Fitting a small helical binder to the phosphatase CheC

How do you grip a surface where oily side chains sit right beside acidic ones? Covering nonpolar groups is usually favorable, but pulling a carboxylate away from water is costly unless it finds a new partner. That is the problem posed by this site on CheC, the CheY-P-specific phosphatase of Lentibacillus cibarius.

The target sequence: MKRNNDLSEAQIDVLREVMNVGAGNAATSMSRLIDKKVEMQIPSVNMLPFEQVMDLFGGPDAPVAGMMVTVSGEVGGQVFFILNLDDAQTFLRKMTDQPFLRLQTGRMDELTQSALEEAGNMIICAYVAALSDFTGLSIRPSIPSVTIDMAGAMLSHGLIEVSPHTDFAIIMDTEISTSDVTNGMNGHFLFLPNPGSFNEFIKSVGMTCNG

The starting minibinder, 75 residues long: MPSEAIEAALAIIRRFLELASSHPGNPDKIFYKFLRELFGVAKEMSREEFREIIRLFIRAWREVKRRARERERER

Backbone model:
Amino acid sequence: MKRNNDLSEAQIDVLREVMNVGAGNAATSMSRLIDKKVEMQIPSVNMLPFEQVMDLFGGPDAPVAGMMVTVSGEVGGQVFFILNLDDAQTFLRKMTDQPFLRLQTGRMDELTQSALEEAGNMIICAYVAALSDFTGLSIRPSIPSVTIDMAGAMLSHGLIEVSPHTDFAIIMDTEISTSDVTNGMNGHFLFLPNPGSFNEFIKSVGMTCNG
Amino acid sequence: MPSEAIEAALAIIRRFLELASSHPGNPDKIFYKFLRELFGVAKEMSREEFREIIRLFIRAWREVKRRARERERER
């Protein structure tokens, strides 16, 4: 049986605004790290089966770099900032001023790991802080976990945490990009809320915005 | 020494490889079916153990696709 959408168009619009605020603050932090203008695409909210989540970045074997934070408090879930491997390499070269830095799947050297951890802390904490401020909810981030892996391996970790008893996840995705043609980058902010706290989140956001 | 959960996950991957060999034209269709089975045992292993299982499974899927492409060229 097809599940009825629990979200009205008005609720989806509110969620987009919440995501715009969070992703906008995160994009500003990213822009400062790489000294480039960062633009946002229109956010999406979807309920996807796990196999479709695995395809978000060109398939489960696509090489990516990711920064992941567990959020807790009045809303729980996982927040990711994900770049394909080539774009992550470009990002790190700009951030660290090391034009010959190379990334590959597997183990990271200490400098690469430290740079990704610092970027994740600045970018994702800006996202979470903006969400918390905008919604009025207490939302606290963990220390970022960073990895360079296949997209399916990285995302499977977050999917297990948010949907241990189902094969669907709620995906709030905001794509960000730079406009630099020769050194352009695309990244994704994903918020995977815990289903248990998501209903209260929607209710709280609707009350705040509806006035 | 692998846990029971790891052995179950490896058994799932072996069954994927056997079925993919029997039906060489559709490894993508069965990949997602078996991926869902792997999620079913994920709770019984650590996050890092499960990540390694998923890496192994994705590599197996890539190899099945590679072999299927080689068989197409030999015909």
């Amino acid at each position: 049986m097809k599940r009825n959408n629990d979200l009205s168009e008005a609720q989806i619009d509110v969620l987009r605004e919440v995501m715009n605020v969070g992703a906008g603050n995160a994009a500003t932090s990213m822009s400062r790290l790489i000294d480039k203008k960062v633009e946002m695409q229109i956010p999406s909210v979807n309920m996807l089966p796990f196999e479709q989540v695995m395809d978000l970045f060109g398939g489960p074997d696509a090489p990516v770099a990711g920064m992941m934070v567990t959020v807790s408090g009045e809303v729980g879930g996982q927040v990711f900032f994900i770049l394909n491997l080539d774009d992550a390499q470009t990002f790190l070269r700009k951030m660290t001023d090391q034009p010959f830095l190379r990334l590959q799947t597997g183990r990271m050297d200490e400098l690469t790991q430290s740079a990704l951890e610092e970027a994740g802390n600045m970018i994702i904490c800006a996202y979470v802080a903006a969400l918390s401020d905008f919604t009025g909810l207490s939302i606290r981030p963990s220390i970022p976990s960073v990895t360079i892996d296949m997209a399916g391996a990285m995302l499977s970790h977050g999917l297990i945490e948010v949907s241990p008893h189902t094969d669907f996840a709620i995906i709030m995705d905001t794509e960000i990009s730079t406009s630099d043609v020769t050194n352009g980058m695309n990244g994704h902010f994903l918020f995977l809320p815990n289903p248990g706290s998501f209903n209260e989140f929607i209710k709280s956001v609707g009350m705040t915005c509806n006035g | 020494m692998p846990s029971e959960a790891i052995e179950a996950a490896l058994a799932i991957i072996r069954r994927f490889l056997e079925l993919a060999s029997s039906h060489p034209g559709n490894p993508d269709k069965i990949f997602y079916k078996f991926l869902r089975e792997l999620f079913g045992v994920a709770k019984e292993m650590s996050r890092e153990e499960f990540r390694e299982i998923i890496r192994l499974f994705i590599r197996a899927w890539r190899e099945v696709k590679r072999r299927a492409r080689e068989r197409e060229r030999e015909r």

All structures and binding changes described here are computed predictions, not laboratory observations. Each step makes one or two substitutions in the parent sequence, meaning the best design so far, and is judged against it.

Q: Would one expect R47L to bind the target less well than the starting sequence?

A: No, better binding is expected, and R47L is kept. The arginine, on binder helix 3, hydrogen-bonds to target H157 and forms a salt bridge with target E161. Leucine gives up both bonds and simply rests against the histidine. Exposed salt bridges often earn little, so a compact nonpolar contact may be worth more here.

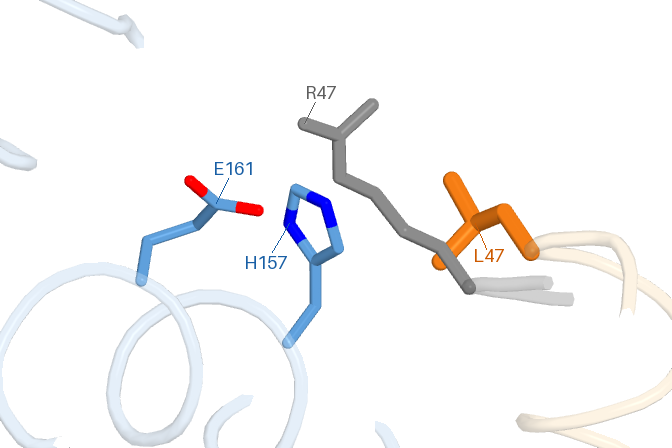
R47L beside target H157 and E161, with the old side chain in gray, the new one in orange and target residues in blue. Dashes in these pictures mark polar contacts in a single prediction; only those that persist from model to model count as bonds in the text.

Q: Say we put F39L and W61Y into the binder. Gain, loss, or no real change?

A: A large predicted loss, so the parent sequence stays. Binder F39 covers target F50, S156, L159 and I160, while binder W61 lies against the target loop at P60 and D61. The variant cannot be placed reliably. Both side chains shrink, which may leave gaps, but the blame cannot be divided.

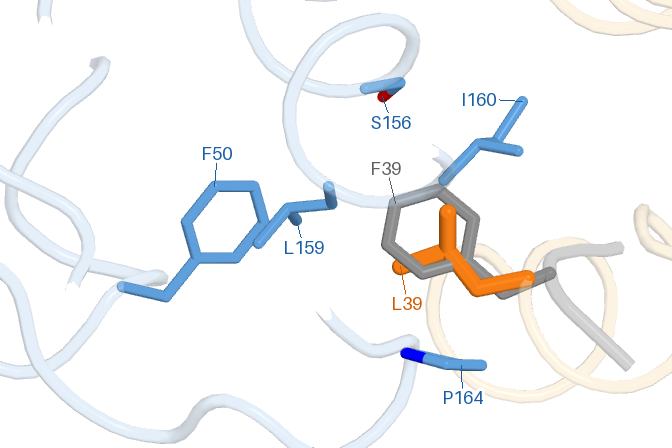
F39L with target F50, S156, L159, I160 and P164.

Q: After the binder's F50M substitution, does binding go down?

A: No, it is predicted to stay level, and the substitution is not kept. The phenylalanine touches target S156 and I160, whereas methionine meets target H157. One nonpolar contact seems to replace another of similar value.

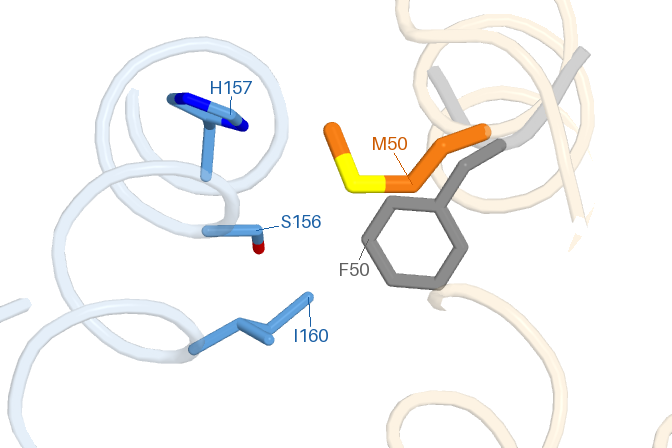
Binder F50M with target S156, H157 and I160.

Q: True or false: D28N with R51M would boost affinity.

A: True, predicted affinity rises, and both are carried forward. Binder R51 only grazes target M68 and A153, but methionine settles against target A153 and H157, plausibly a better home for an uncharged chain. On binder helix 2, D28 has no steady partner, while N28 brushes target D55 and may ease repulsion between acids. Either could account for the gain.

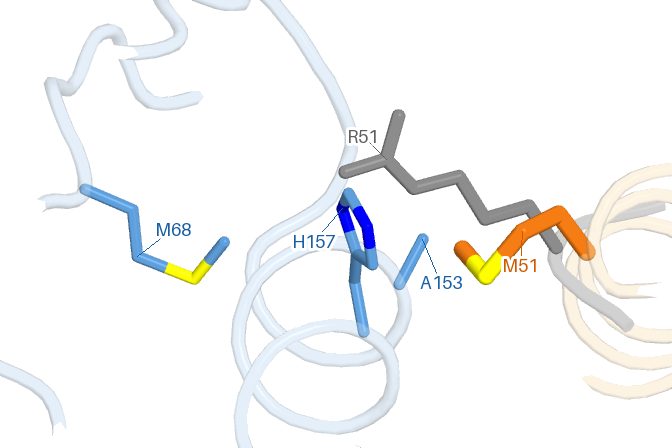
R51M with target M68, A153 and H157.

Q: Would the binder bind better or worse after L35V and I54F?

A: Far worse, by prediction, and both are dropped. Binder I54 sits against target A153 and S156, and binder L35 lightly touches target M54 and S156. No dependable bound structure emerges for the variant. A phenyl ring may be too bulky so close to the target helix, or valine may weaken the binder's own packing.

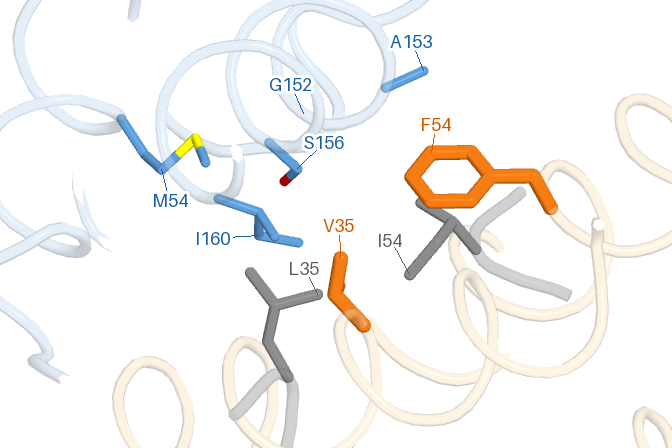
I54F and L35V with target M54, G152, A153, S156 and I160.

Q: Should we anticipate weaker binding from Y32M?

A: No, the prediction is stronger binding, and M32 joins the parent sequence. Tyrosine at this helix 2 position leans on target E51. Methionine keeps that contact and also reaches target F50, suggesting that its flexible chain fits against the aromatic ring more easily.

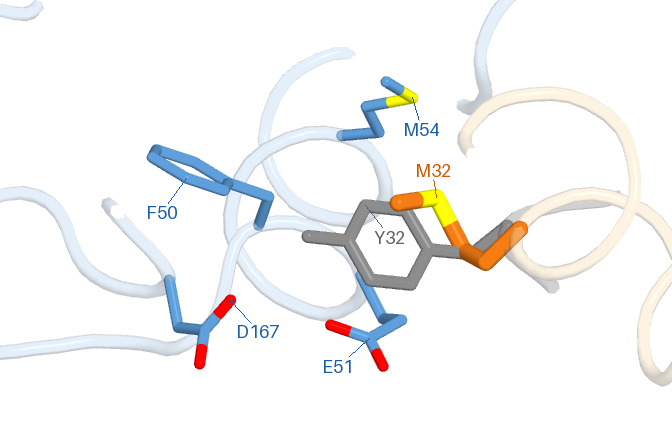
Y32M with target F50, E51, M54 and D167.

Q: Suppose we introduce R55F and I58M. Gain, loss, or little change?

A: A large computed loss, so neither stays. Binder R55 forms a salt bridge with target D149, whereas phenylalanine lies against target D149 and A153 with nothing polar to offer the acid. Binder M58 retains isoleucine's contacts and adds target P60. Covering an unpartnered carboxylate is a plausible cost, although the methionine could also be responsible.

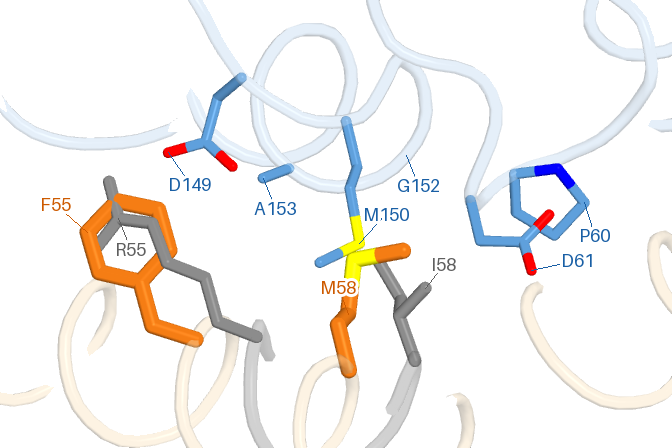
I58M and R55F with target P60, D61, D149, M150, G152 and A153.

Q: Does binding fall after I54V and R55Y?

A: No, modelled binding improves, and both are kept. Binder V54 holds the same target partners as isoleucine, A153 and S156. Binder Y55 trades the salt bridge for a hydrogen bond to target D149 while its ring covers target M150 and A153. The contrast with phenylalanine suggests that the hydroxyl matters, though the accompanying substitutions differ between the two steps.

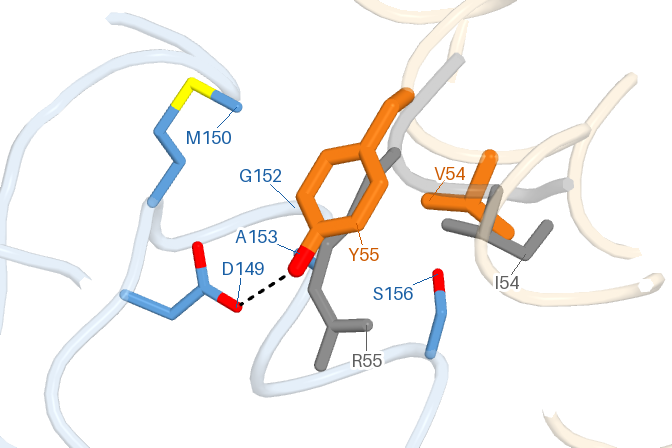
R55Y and I54V with target D149, M150, G152, A153 and S156.

Q: True or false: F31Y with I58V would raise affinity.

A: False, predicted affinity is about level, and the parent sequence stands. Either ring at binder position 31 touches target M54 and P60. The shorter V58 keeps target P60, D61 and M150 but loses G152 and A153. Meanwhile, binder N28 gains a hydrogen bond to the backbone of target G58, so small effects may cancel.

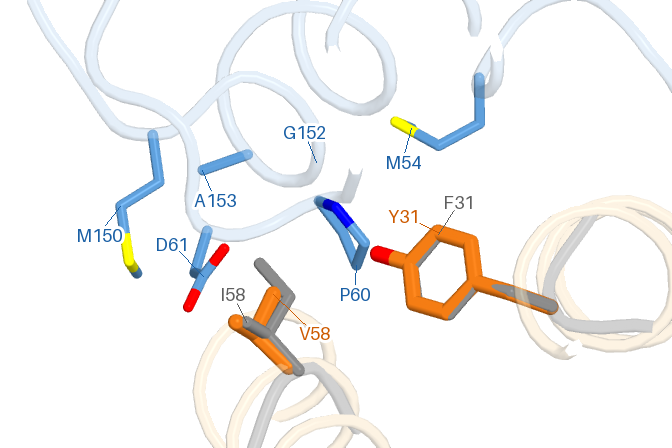
I58V and F31Y with target M54, P60, D61, M150, G152 and A153.

Q: Is binding better or worse after K29R and R36K?

A: Better, as computed, and both go forward. Binder K29 touches only target E51, while arginine adds target Q52 and a salt bridge to target D55. Binder K36 stays against target F50 and exchanges arginine's hydrogen bonds to the target backbone at P164 and T166 for a salt bridge with D167. Helix 2 appears to match the target's acids better without gaining any charge.

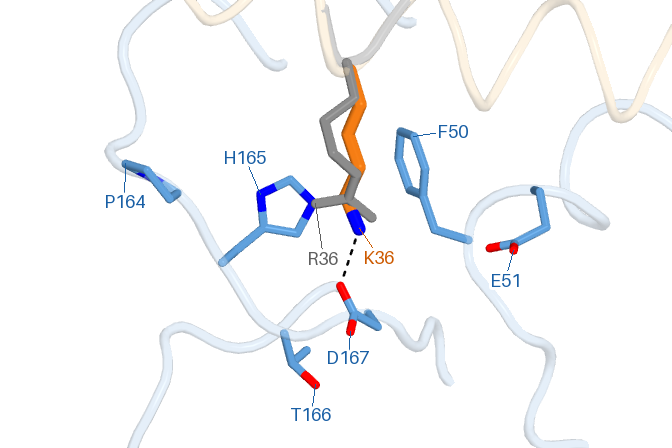
R36K with target F50, E51, P164, H165, T166 and D167.

Q: Say we make A42S and Y55G. Is that a gain, a loss, or neither?

A: A large predicted loss, and both are discarded. Binder A42 touches target I160, and binder Y55 engages target D149, M150 and A153. The variant finds no convincing placement. Glycine removes the entire side chain and tends to loosen helices, while serine puts a hydroxyl beside an oily residue, so either could hurt.

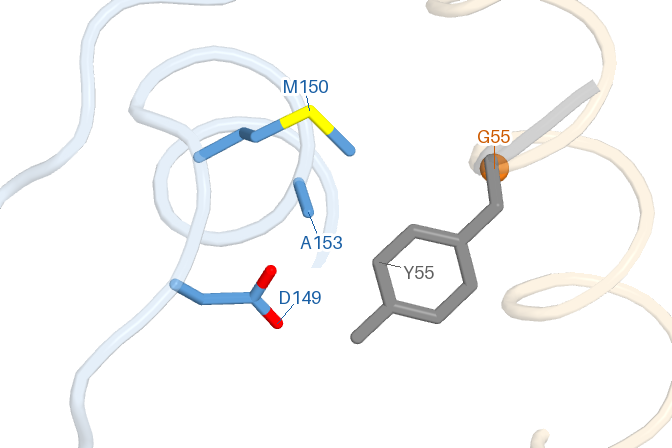
Y55G with target D149, M150 and A153.

Q: With M51I and R62Q, does binding go down?

A: No, it is expected to hold steady, and the parent sequence is retained. Binder I51 keeps target H157 but swaps target A153 for S156. Binder Q62 replaces the salt bridge to target D61 with a hydrogen bond, so a neutral partner for that acid seems adequate in this pairing.

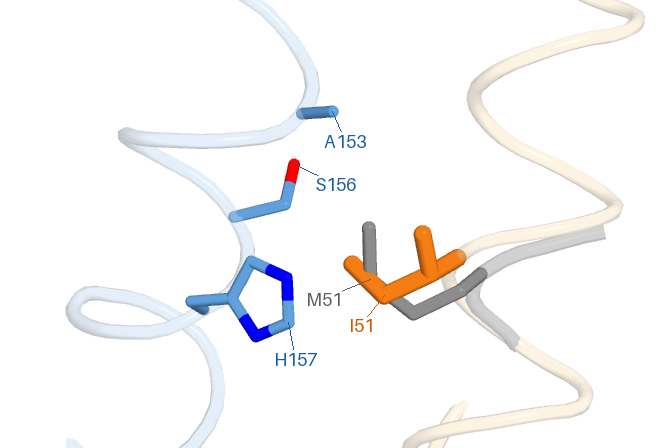
M51I with target A153, S156 and H157.

Q: True or false: A42E with R62Q would strengthen binding.

A: False, predicted binding falls sharply, and neither is kept. In the parent sequence, A42 meets target I160 and R62 pairs with target D61; the variant's contacts are too uncertain to read. Since R62Q is tolerated in the previous step, suspicion falls on A42E, which brings a larger, charged group to a nonpolar contact.

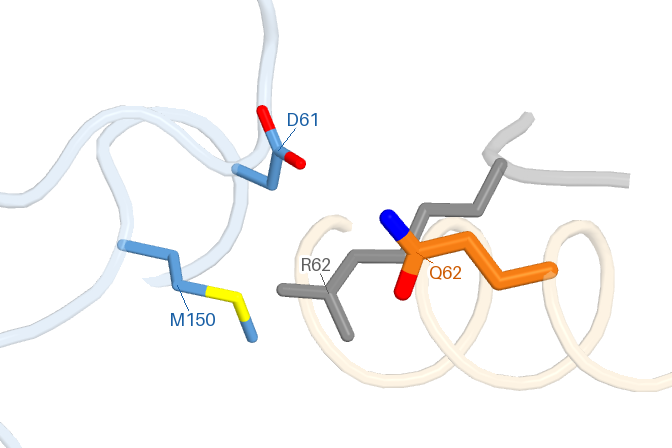
R62Q, overlaid on the parent sequence's pose, with target D61 and M150.

Q: Would one expect F31H with R62K to bind less well than the parent sequence?

A: Yes, much weaker binding is expected, so both are dropped. Binder F31 rests on target P60, next to the target D61 held by binder R62, and the variant has no trustworthy bound arrangement. Lysine preserves the charge, so the more polar histidine may be the greater problem, but this step does not isolate it.

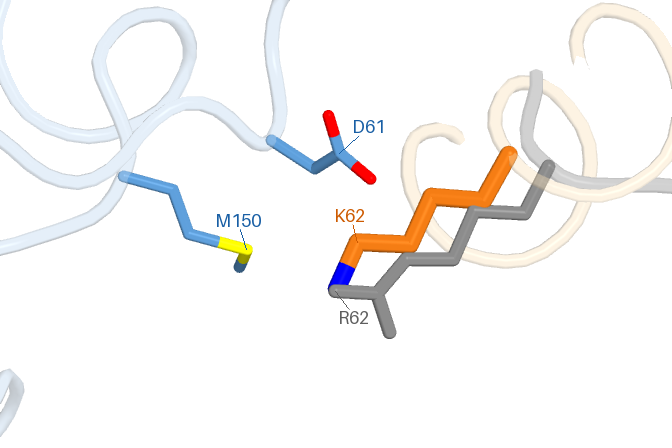
R62K, overlaid on the parent sequence's pose, with target D61 and M150.

Q: Would binding be better or worse with F31L and R62Y?

A: Far worse, by prediction, and the parent sequence stays. The same contacts with target P60 and D61 are at stake, and again no clear complex emerges. Leucine lacks a flat ring to lay against proline, and tyrosine cannot form a salt bridge. Either might loosen the hold on this loop.

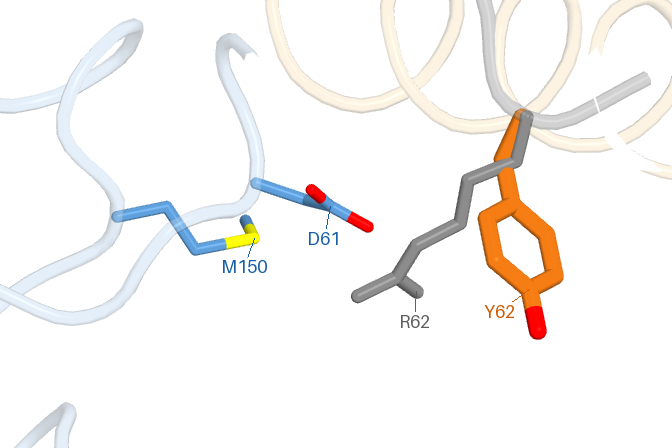
R62Y, overlaid on the parent sequence's pose, with target D61 and M150.

The best design overall carries D28N, K29R, Y32M, R36K, R47L, R51M, I54V and R55Y. It is predicted to bind far better than the starting sequence, and its interface is modelled with confidence.

Its sequence: MPSEAIEAALAIIRRFLELASSHPGNPNRIFMKFLKELFGVAKEMSLEEFMEIVYLFIRAWREVKRRARERERER

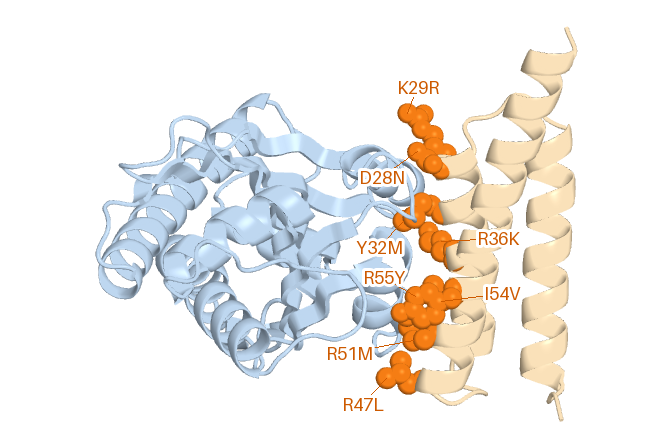
The final complex, with the target in pale blue, the binder in pale orange and side chains that differ from the start as orange spheres.

So what does this target want? Along the target helix from A153 to I160, the predictions favor a nonpolar binder face: a large ring at 39, alanine at 42, leucine at 47, phenylalanine or methionine at 50, methionine or isoleucine at 51, and a compact branched chain at 54. They also favor binder M32 against target F50, and retaining binder F31, I58 and W61 around target P60.

For the target's acids, the predictions favor polar partners: binder N28 and R29 for target D55, binder K36 for target D167, binder Y55 for target D149, and binder R62, or perhaps glutamine, for target D61.

The warnings are less certain, because each comes from paired substitutions. In the binder, the predictions argue against shrinking 39 and 61, losing the phenyl ring at 31, adding bulk at 54, making 42 polar, or leaving 55 unable to bond with its neighboring acid.